The target was an importin N-terminal domain-containing protein from Mesangiospermae, possibly a single domain of it: MASVSKSSGGADTMMWQPQEDGVREICSLLQKQISPNSPLIWCRQQLQHFSQLPDFNNYLAYIIARAQGISVEIRQAAGLLLKNNLKSAYRLTSHSFQQYIKSEMLHSLGASNRHIRSTVGGVISVVVQQGGIVGWPELLQALVQCMDSNDLNHMEGAMDISITIT

The starting antibody Fv, numbered sequentially along each chain, was: VH: QITLKESGPTLVKPTQTLTLTCTFSGFSLNRNEVLVSWIRQPPGKALEWLASINSNDKKYNNPSLKSRLTVTKDTSKNQVVLTMTNMDPVDTATYYCARLLSSVSSGRYFDVWGQGTLVTVSS VL: DIQMTQSPSSLSTSVGDRVTITCRASQGILSYLAWYQQKPGKAPKLLIYAASNLQSGVASRFSGSGSGTDFTFTISSLQPEDVATYFCQQAFIYPLTFGQGTKLEIK

The predicted pose of the binder on its target:
Amino acid sequence: MASVSKSSGGADTMMWQPQEDGVREICSLLQKQISPNSPLIWCRQQLQHFSQLPDFNNYLAYIIARAQGISVEIRQAAGLLLKNNLKSAYRLTSHSFQQYIKSEMLHSLGASNRHIRSTVGGVISVVVQQGGIVGWPELLQALVQCMDSNDLNHMEGAMDISITIT
Amino acid sequence: QITLKESGPTLVKPTQTLTLTCTFSGFSLNRNEVLVSWIRQPPGKALEWLASINSNDKKYNNPSLKSRLTVTKDTSKNQVVLTMTNMDPVDTATYYCARLLSSVSSGRYFDVWGQGTLVTVSS
Amino acid sequence: DIQMTQSPSSLSTSVGDRVTITCRASQGILSYLAWYQQKPGKAPKLLIYAASNLQSGVASRFSGSGSGTDFTFTISSLQPEDVATYFCQQAFIYPLTFGQGTKLEIK
């Protein structure tokens, strides 16, 4: 597992950052949730309790976007849970936490794995639905840059998002 | 330096409504992960969490008392107010105001407490 | 609701001794446990959060360990100023709940 003590550039000491213990706990619960012999009701209840903590969705964004050594299945599970949570929680989320989530999703537009790329697109669509496209000018800029790129993953991700939000 | 201070009546009669004010300084209620909370302790007994409120007016009440509790805030005065209806002698306790920190890495815990105020419920 | 049970209820020991207090949760709380010290007539003071993290300004002779349902609080070498009642608190879910306390005395 990669260190979580430094995940962003610039003035990281004044912004939210993941803690290694938090990432480990959430990934453990997500792993149990997707395992065939796990107590699924218990796992769902624990994740429901975690969803009430103010920085839980920031951890989910970190896991889908940046977590090294974490399986695609766990990263996708984190992103799907994030997408579902933000349908009701985004507008109640502080501005700084909203900015963190937006930043991680923009960095992940062109993920090489198609399931991660598709899940990130779904999260972006919910954020646009909740906050409006006017509230996220960086998204339009990022989509244009991805469409002008020679990277097929970025182009496909940007196209899918553009179709969904129009 | 972070401080919290409880104020209000020290003696109430049964059936009356208790109103306590917490005045705090050294921090602002401007982040969701910081809450102001009320906890009570009957003489010689365990602590009992009553209620918490965050910057977005999200309120958490102990379900055993929720019909009796109201917590509100006035961010311009750095104050949080607890109202507890239908007081009974069993509600005699020291009432504390405390700062609750909340995060995935640490859960929910009280890092700074006020000095407390004893409220006696008696005829 | 998660019930917190402390053991022992009271403890009398000598200066310099190692003190161990246990706290048991009625269901799993991961590592979300805090320990508080309360001296007579005073408010509780946070000592440890997240089972094992020492609060800033707290003496290093205090420590905590455990996860799940079983937790331990330790004073490595008891000092006279440590006479107090110690409480655990589960920090996992609302309603937040406390142990009944352990009264520590010096013999």
């Amino acid at each position: 597992m990669a260190s979580v003590s430094k995940s962003s550039g610039g003035a990281d000491t004044m912004m939210w950052q993941p803690q290694e213990d938090g990432v480990r706990e959430i990934c453990s619960l997500l792993q149990k949730q997707i395992s065939p012999n796990s107590p699924l009701i218990w796992c769902r209840q624990q994740l429901q309790h975690f969803s009430q903590l103010p920085d839980f969705n920031n951890y989910l964004a970190y896991i889908i976007a940046r977590a090294q050594g974490i399986s695609v299945e766990i990263r996708q599970a984190a992103g799907l849970l994030l997408k579902n949570n933000l349908k009701s929680a985004y507008r109640l989320t502080s501005h700084s936490f909203q900015q963190y989530i937006k930043s991680e999703m923009l960095h992940s537009l062109g993920a090489s794995n198609r399931h991660i790329r598709s899940t990130v697109g779904g999260v972006i669509s919910v954020v646009v639905q909740q906050g409006g496209i006017v509230g996220w000018p960086e998204l339009l800029q990022a989509l244009v840059q991805c469409m002008d790129s020679n990277d097929l993953n970025h182009m496909e991700g940007a196209m899918d998002i553009s179709i969904t939000i129009t | 330096q972070i401080t919290l201070k409880e104020s209000g009546p020290t003696l109430v009669k049964p059936t009356q409504t208790l109103t306590l004010t917490c005045t705090f300084s050294g921090f602002s209620l401007n982040r969701n992960e910081v809450l102001v909370s009320w906890i009570r302790q009957p003489p010689g007994k365990a602590l009992e969490w009553l209620a918490s409120i965050n910057s977005n007016d999200k309120k958490y009440n102990n379900p055993s008392l929720k019909s009796r509790l109201t917590v509100t805030k006035d961010t311009s005065k750095n104050q949080v107010v607890l109202t507890m209806t239908n007081m009974d002698p069993v509600d005699t306790a020291t009432y504390y105001c405390a700062r609750l920190l909340s995060s995935v890495s640490s859960g929910r815990y009280f890092d700074v407490w006020g000095q407390g105020t004893l409220v006696t419920v008696s005829s | 609701d998660i019930q917190m049970t402390q053991s022992p209820s009271s403890l009398s020991t000598s200066v310099g001794d190692r003190v161990t207090i246990t706290c048991r949760a009625s269901q799993g709380i991961l590592s979300y446990l805090a320990w508080y010290q309360q001296k007579p007539g005073k408010a509780p003071k946070l000592l440890i959060y997240a089972a094992s993290n020492l609060q800033s300004g707290v003496a290093s002779r205090f420590s905590g360990s455990g996860s799940g349902t079983d937790f331990t609080f330790t004073i490595s070498s008891l000092q006279p100023e440590d006479v107090a009642t110690y409480f655990c608190q589960q920090a996992f879910i609302y309603p937040l709940t406390f142990g009944q306390g352990t009264k520590l005395e010096i013999k």

Every structure and every verdict on binding below was predicted from a computed model, and none was measured.

## Round 1: Four contact residues

Versus the starting design, the VH E33F+S102M + VL L30G+F92L variant was probably a far weaker binder. VH Glu33 and Ser102 had rested against target Pro54, VL Leu30 against target Phe50, and VL Phe92 against target Gln46 and His49. The variant could not be placed reliably. Shrinking two VL side chains may have cost hydrophobic contact, but no replacement could be singled out.

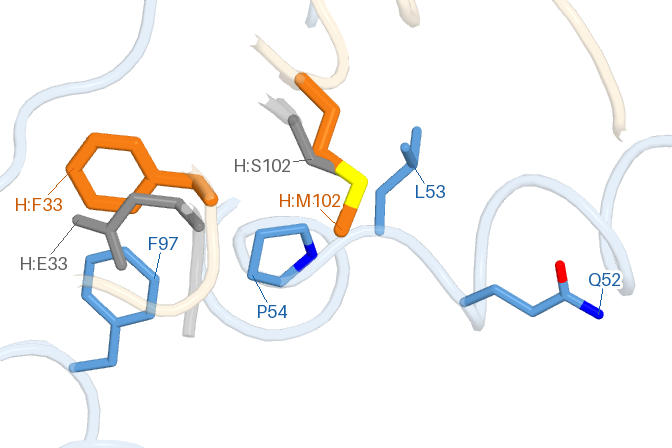
VH E33F+S102M near target Pro54 and Phe97, with old side chains gray, new ones orange and target residues blue. Throughout, dashed lines are the polar contacts of just the one model drawn; the text follows the consensus of the predictions, so the two can differ.

## Round 2: CDR-H1, H3 and L1

Relative to the incumbent, VH N32I+S102M+S103T + VL Y32F greatly weakened the predicted association. VH Asn32 had hydrogen-bonded to the backbone of target Leu92, which an isoleucine side chain cannot do, and VL Tyr32 had leaned on target Phe50. No dependable binding mode emerged to show which change mattered.

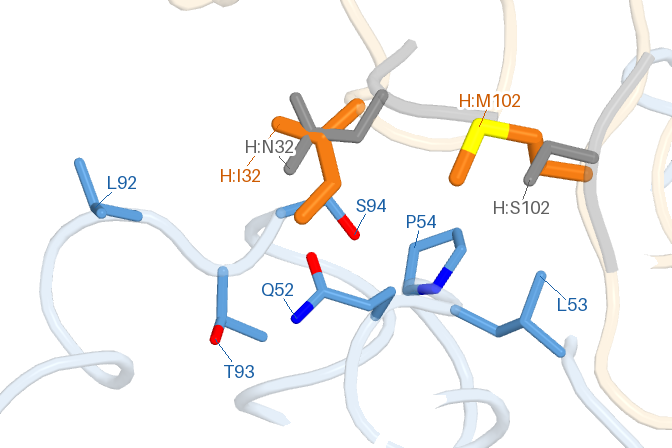
VH N32I+S102M near target Leu53, Pro54 and Leu92.

## Round 3: VH position 106

Taken on its own, VH S106R appeared binding-neutral in the model. The Fv shifted, but neither serine nor arginine held a lasting contact with the target, which probably explained the tolerance for added bulk and charge.

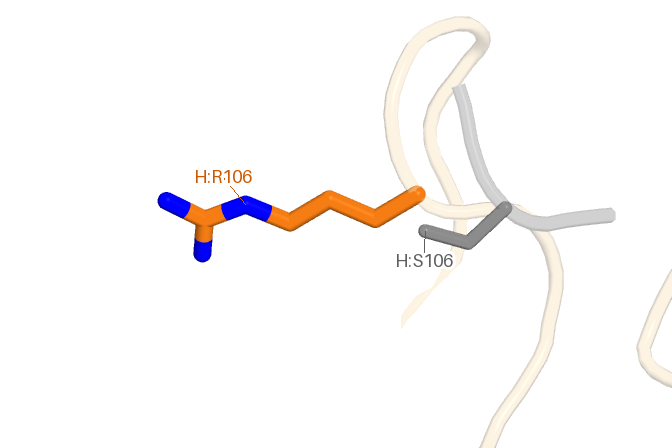
VH S106R, with no target residue close enough to draw.

## Round 4: VH position 56

Versus the incumbent, the VH N56Q variant was probably about as good a binder. Asparagine had hydrogen-bonded to the backbone of target Leu92, whereas the longer glutamine lay against that residue in a shifted complex. Packing may have compensated for the lost bond.

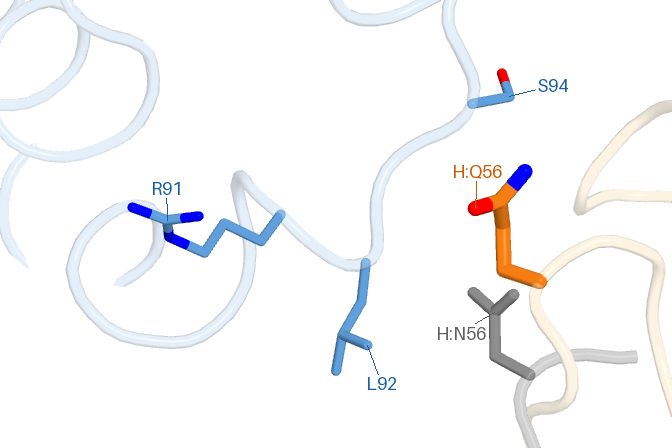
VH N56Q beside target Arg91, Leu92 and Ser94.

## Round 5: Replacements in four loops

Relative to the incumbent, VH N32Y+Y60W+S105G + VL S31R weakened the modeled association. VH Tyr32 met target Pro54 and Phe97, and VL Arg31 reached target Asp21. However, VH Gly105 only grazed target Gln19, where serine had packed, and VH Trp60 found no stable partner. The Fv moved, and VH positions 32 and 56 both lost their hydrogen bonds to the backbone of target Leu92. The new contacts apparently did not repay these losses.

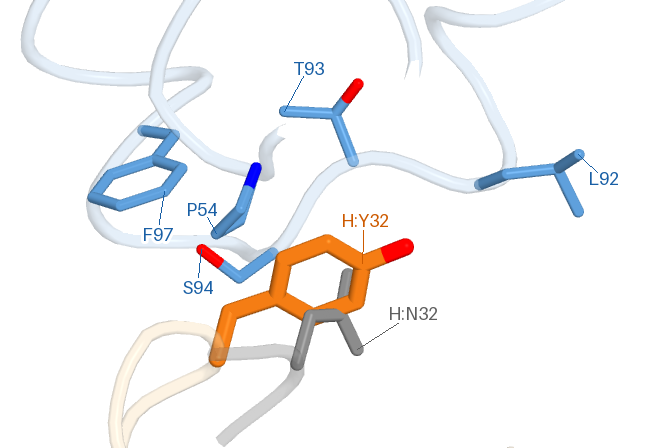
VH N32Y among target Pro54, Leu92 and Phe97.

## Round 6: Nonpolar side chains in VH

Taken together, VH N32F+E33V+S102V+V104F appeared to strongly disfavor binding in the model. VH Val104 had nestled among target Gly22, Ile26, Phe50, Leu53, Asp55, Phe56 and Tyr59, its backbone hydrogen-bonded to Asp55. Phenylalanine may have overfilled this largely hydrophobic pocket, although four changes and no trustworthy structure left the cause open.

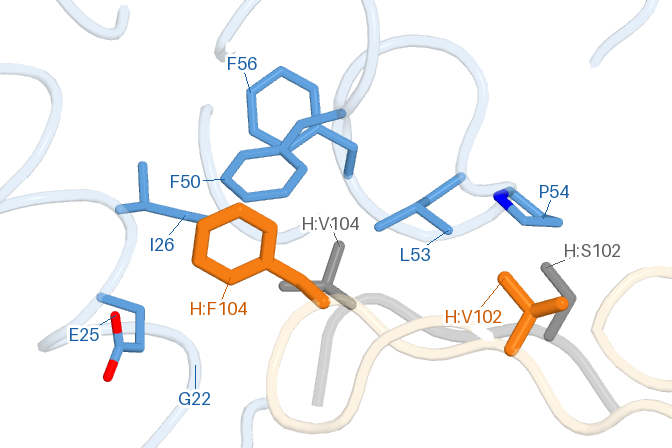
VH S102V+V104F near target Ile26, Phe50, Pro54 and Phe56.

## Round 7: VH position 102

Versus the incumbent, the VH S102M variant was predicted to bind about equally well. Serine had touched target Pro54, and methionine also reached target Leu53 as the Fv shifted, without evident benefit. This replacement alone was therefore unlikely to explain rounds 1 and 2.

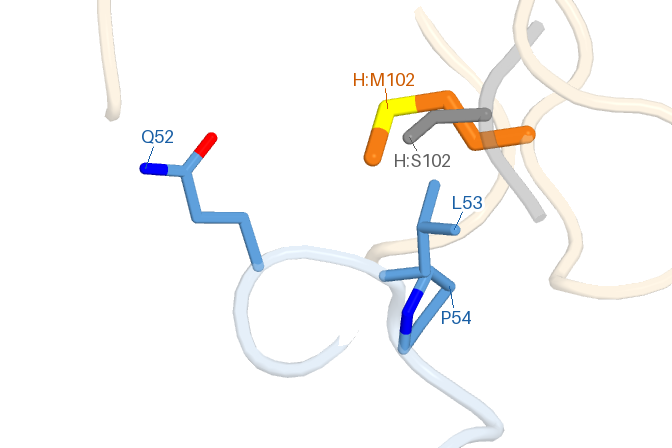
VH S102M beside target Gln52, Leu53 and Pro54.

## Round 8: CDR-H1 and H3

Relative to the incumbent, VH N32R+V34I+S102M+R108P sharply weakened the computed association. VH Asn32 had bonded to target Leu92, and VH Arg108 had lain against target Leu53. Proline restricts the backbone and might have distorted CDR-H3, but the variant's contacts were too uncertain to tell.

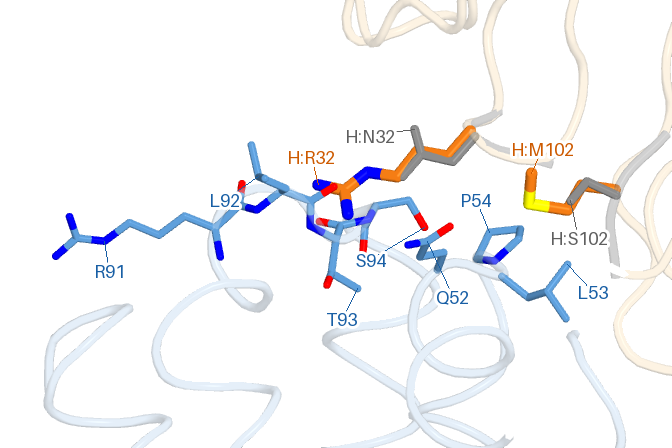
VH N32R+S102M, overlaid on the earlier complex, near target Pro54 and Leu92.

## Round 9: VL position 93

Taken on its own, VL I93P was predicted to favor binding, and the variant displaced the starting design as incumbent. Proline sat against target His49 as isoleucine had, while VH Arg108 gained a hydrogen bond to the backbone of target Gln52. With the local partner unchanged, the benefit may have come from a stiffer CDR-L3 or a subtly better seating of the Fv.

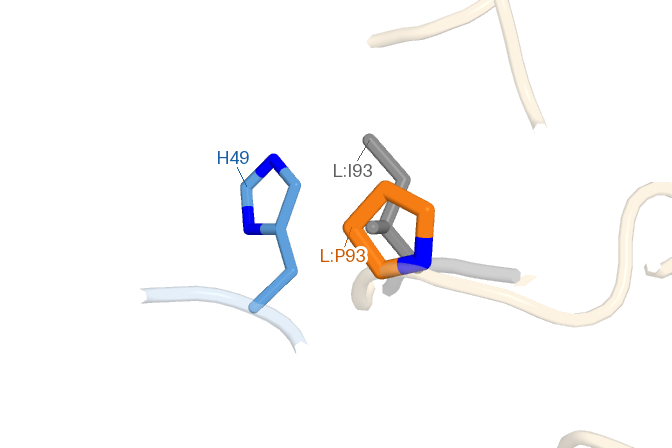
VL I93P beside target His49.

## Round 10: CDR-H3 and L3

Versus the new incumbent, the VH S102M+S103P + VL F92Y+P93D variant was expected to bind far more weakly. VL Phe92 had covered target His49 and Phe50, with VL Pro93 also against that histidine. The variant found no convincing orientation. Added polarity on this patch or a proline beside VH Val104 could each have contributed.

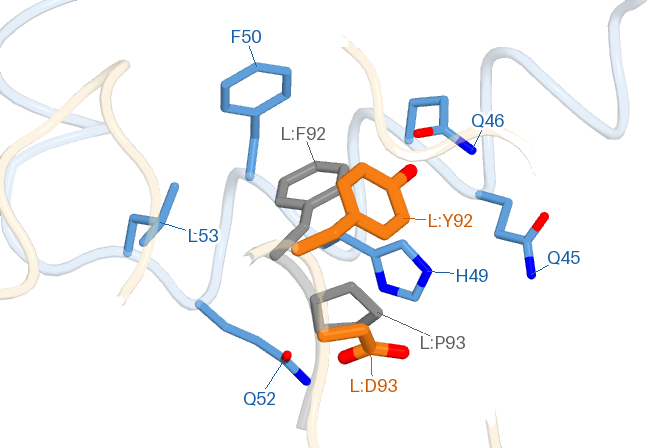
VL F92Y+P93D, overlaid on the earlier complex, near target His49 and Phe50.

## Round 11: VH position 32

Relative to the incumbent, VH N32T left the predicted association essentially unaltered. Asparagine had by then rested on target Ser94, whereas threonine only brushed target Pro54, Ser94 and Phe97. VH Glu33 regained contact with target Pro54, perhaps offsetting the loss.

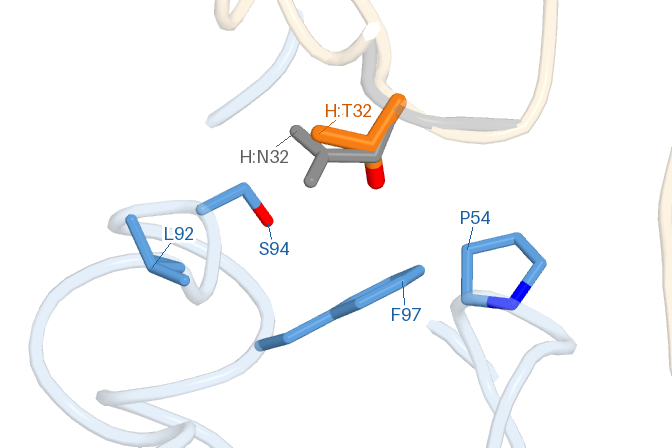
VH N32T near target Pro54, Ser94 and Phe97.

## Round 12: VH position 102 again

Taken on its own, VH S102M again appeared neutral for modeled binding and was not retained. Methionine added target Leu53 to the existing Pro54 contact, VH Asn32 bonded to the backbone of target Leu92, and VH Glu33 met target Pro54. VH Arg108 lost its bond to target Gln52, so gains and losses may have canceled.

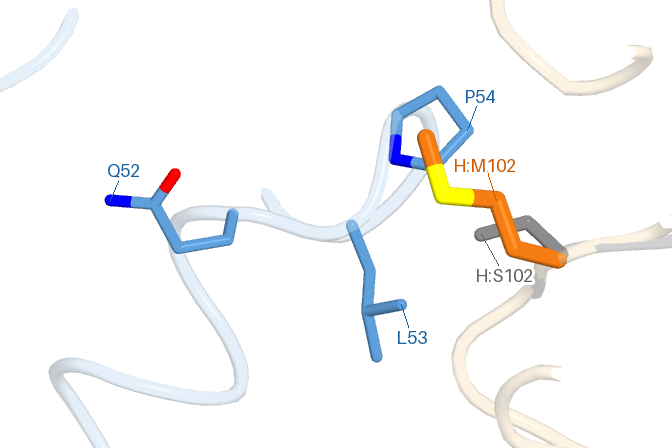
VH S102M near target Gln52, Leu53 and Pro54.

## Round 13: VH positions 102 to 105

Versus the incumbent, the VH S102T+S103D+V104T+S105G variant was predicted to be a much weaker binder. VH Val104 had occupied the hydrophobic pocket, with VH Ser103 skimming target Leu53 and Asp55. No reliable complex resulted. Plausibly, VH Thr104 brought a hydroxyl into nonpolar surroundings, or VH Asp103 repelled target Asp55.

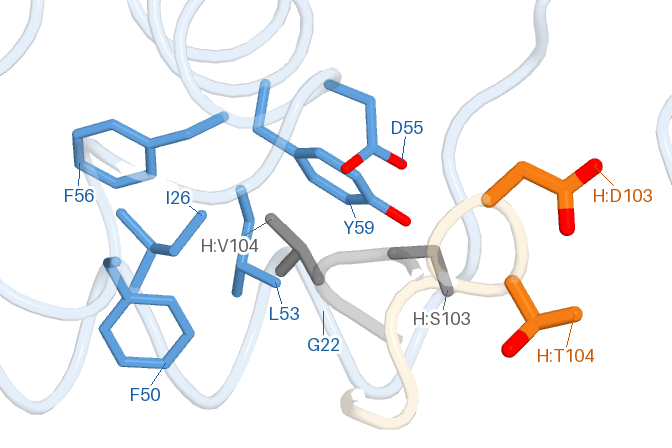
VH S103D+V104T, overlaid on the earlier complex, near target Phe50, Asp55 and Tyr59.

## Round 14: CDR-H3 and L1

Relative to the incumbent, VH S103N+V104I+R108D + VL Y32N greatly weakened the computed association. The set enlarged the pocket residue VH Val104 and shortened VH Arg108 and VL Tyr32, which had covered target Leu53 and Phe50, respectively. Short polar side chains probably suited those nonpolar partners poorly, but the variant's position could not be established.

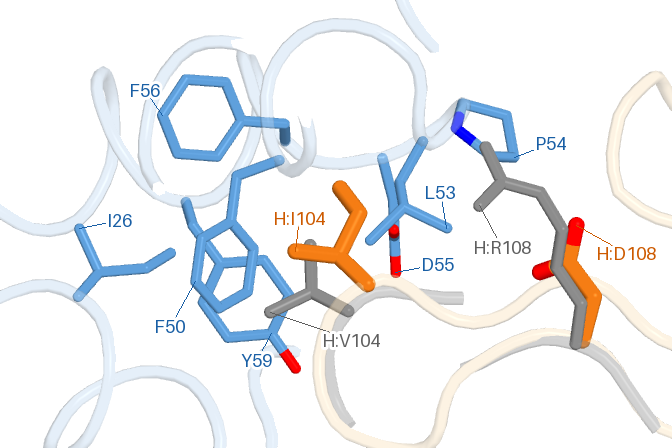
VH V104I+R108D, overlaid on the earlier complex, near target Phe50, Leu53 and Phe56.

## Round 15: Three VH sites and VL position 30

Taken together, VH L35A+S102M+S106R + VL L30Y appeared to favor binding in the model, and all four were carried forward. VL Leu30 had touched target Phe50. Tyrosine kept that contact, reached target Glu25 and hydrogen-bonded to target Gln46, its ring and hydroxyl suiting a partly polar surface.

VH Met102 stayed against target Pro54, and VH positions 35 and 106 still had no regular partner. Elsewhere, VH Asn32 gained contact with target Phe97, and VH Arg108 lost its bond to target Gln52. Since VH S102M and S106R had each seemed neutral, the tyrosine was a plausible contributor, but neither it nor VH L35A was tested alone.

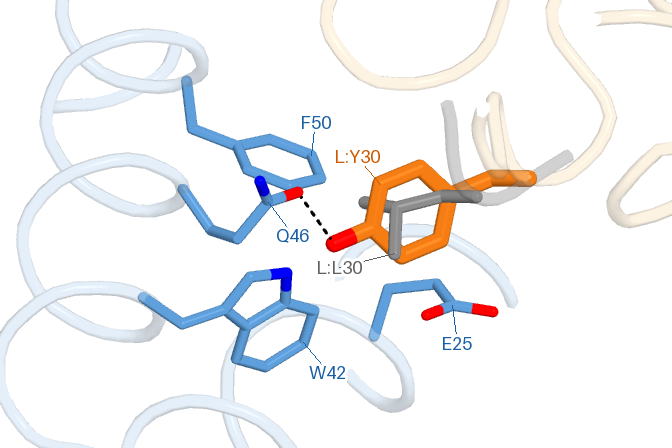
VL L30Y among target Glu25, Trp42, Gln46 and Phe50.

## Round 16: CDR-H1, H2 and L1

Versus the incumbent, the VH A35G+N56D+Y60Q + VL Y30L variant was predicted to be the weaker binder. VL Leu30 still touched target Glu25 and Phe50 but lacked the bond to target Gln46. VH Asp56 lost the bond to the backbone of target Leu92, perhaps because aspartate lacks asparagine's amide donor. VH Asn32 also lost a bond to the backbone of target Ser94, and VH Glu33 parted from target Phe97. These effects could not be separated.

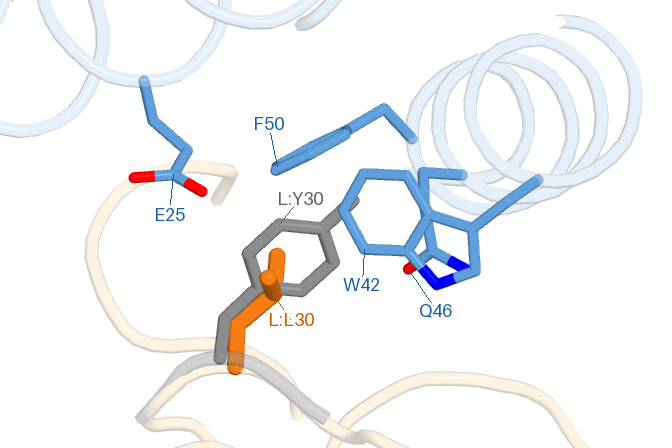
VL Y30L among target Glu25, Trp42, Gln46 and Phe50.

## The resulting design

The best design came from round 15 and carried VH L35A+S102M+S106R + VL L30Y+I93P. Its interface was modeled with confidence, and its predicted binding was far better than at the start.

Its sequence was: VH: QITLKESGPTLVKPTQTLTLTCTFSGFSLNRNEVAVSWIRQPPGKALEWLASINSNDKKYNNPSLKSRLTVTKDTSKNQVVLTMTNMDPVDTATYYCARLLMSVSRGRYFDVWGQGTLVTVSS VL: DIQMTQSPSSLSTSVGDRVTITCRASQGIYSYLAWYQQKPGKAPKLLIYAASNLQSGVASRFSGSGSGTDFTFTISSLQPEDVATYFCQQAFPYPLTFGQGTKLEIK

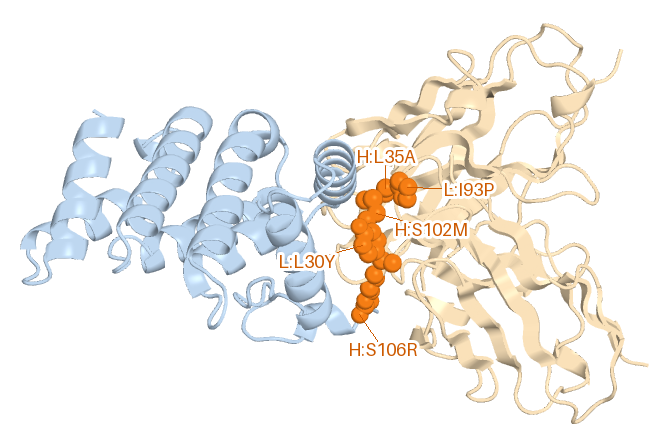
The final complex, with the target pale blue, the binder pale orange and side chains that differ from the start as orange spheres.

## What the predictions favored

The modeled interface centered on VH Val104, a compact hydrophobic residue enclosed by target Phe50, Leu53, Phe56 and Tyr59 and bonded through its backbone to target Asp55. Around it, the long VH Arg108 covered target Leu53, and aromatic VL Tyr30, Tyr32 and Phe92 gathered on target Phe50, with Tyr30 also bonding to target Gln46. Proline at VL 93, against target His49, was the only replacement predicted to help on its own. The amides of VH Asn32 and Asn56 bonded to the target backbone at Ser94 and Leu92, respectively.

The predictions tolerated VH Thr32, Gln56, Met102 and Arg106 individually without rewarding them. They disfavored combinations that enlarged VH Val104 or made it polar, replaced VH Arg108, removed VL aromatic rings, or gave up both bonds to the target's Leu92–Ser94 loop. Each of these cautions rested on grouped replacements, so the cost of any one change remained an inference.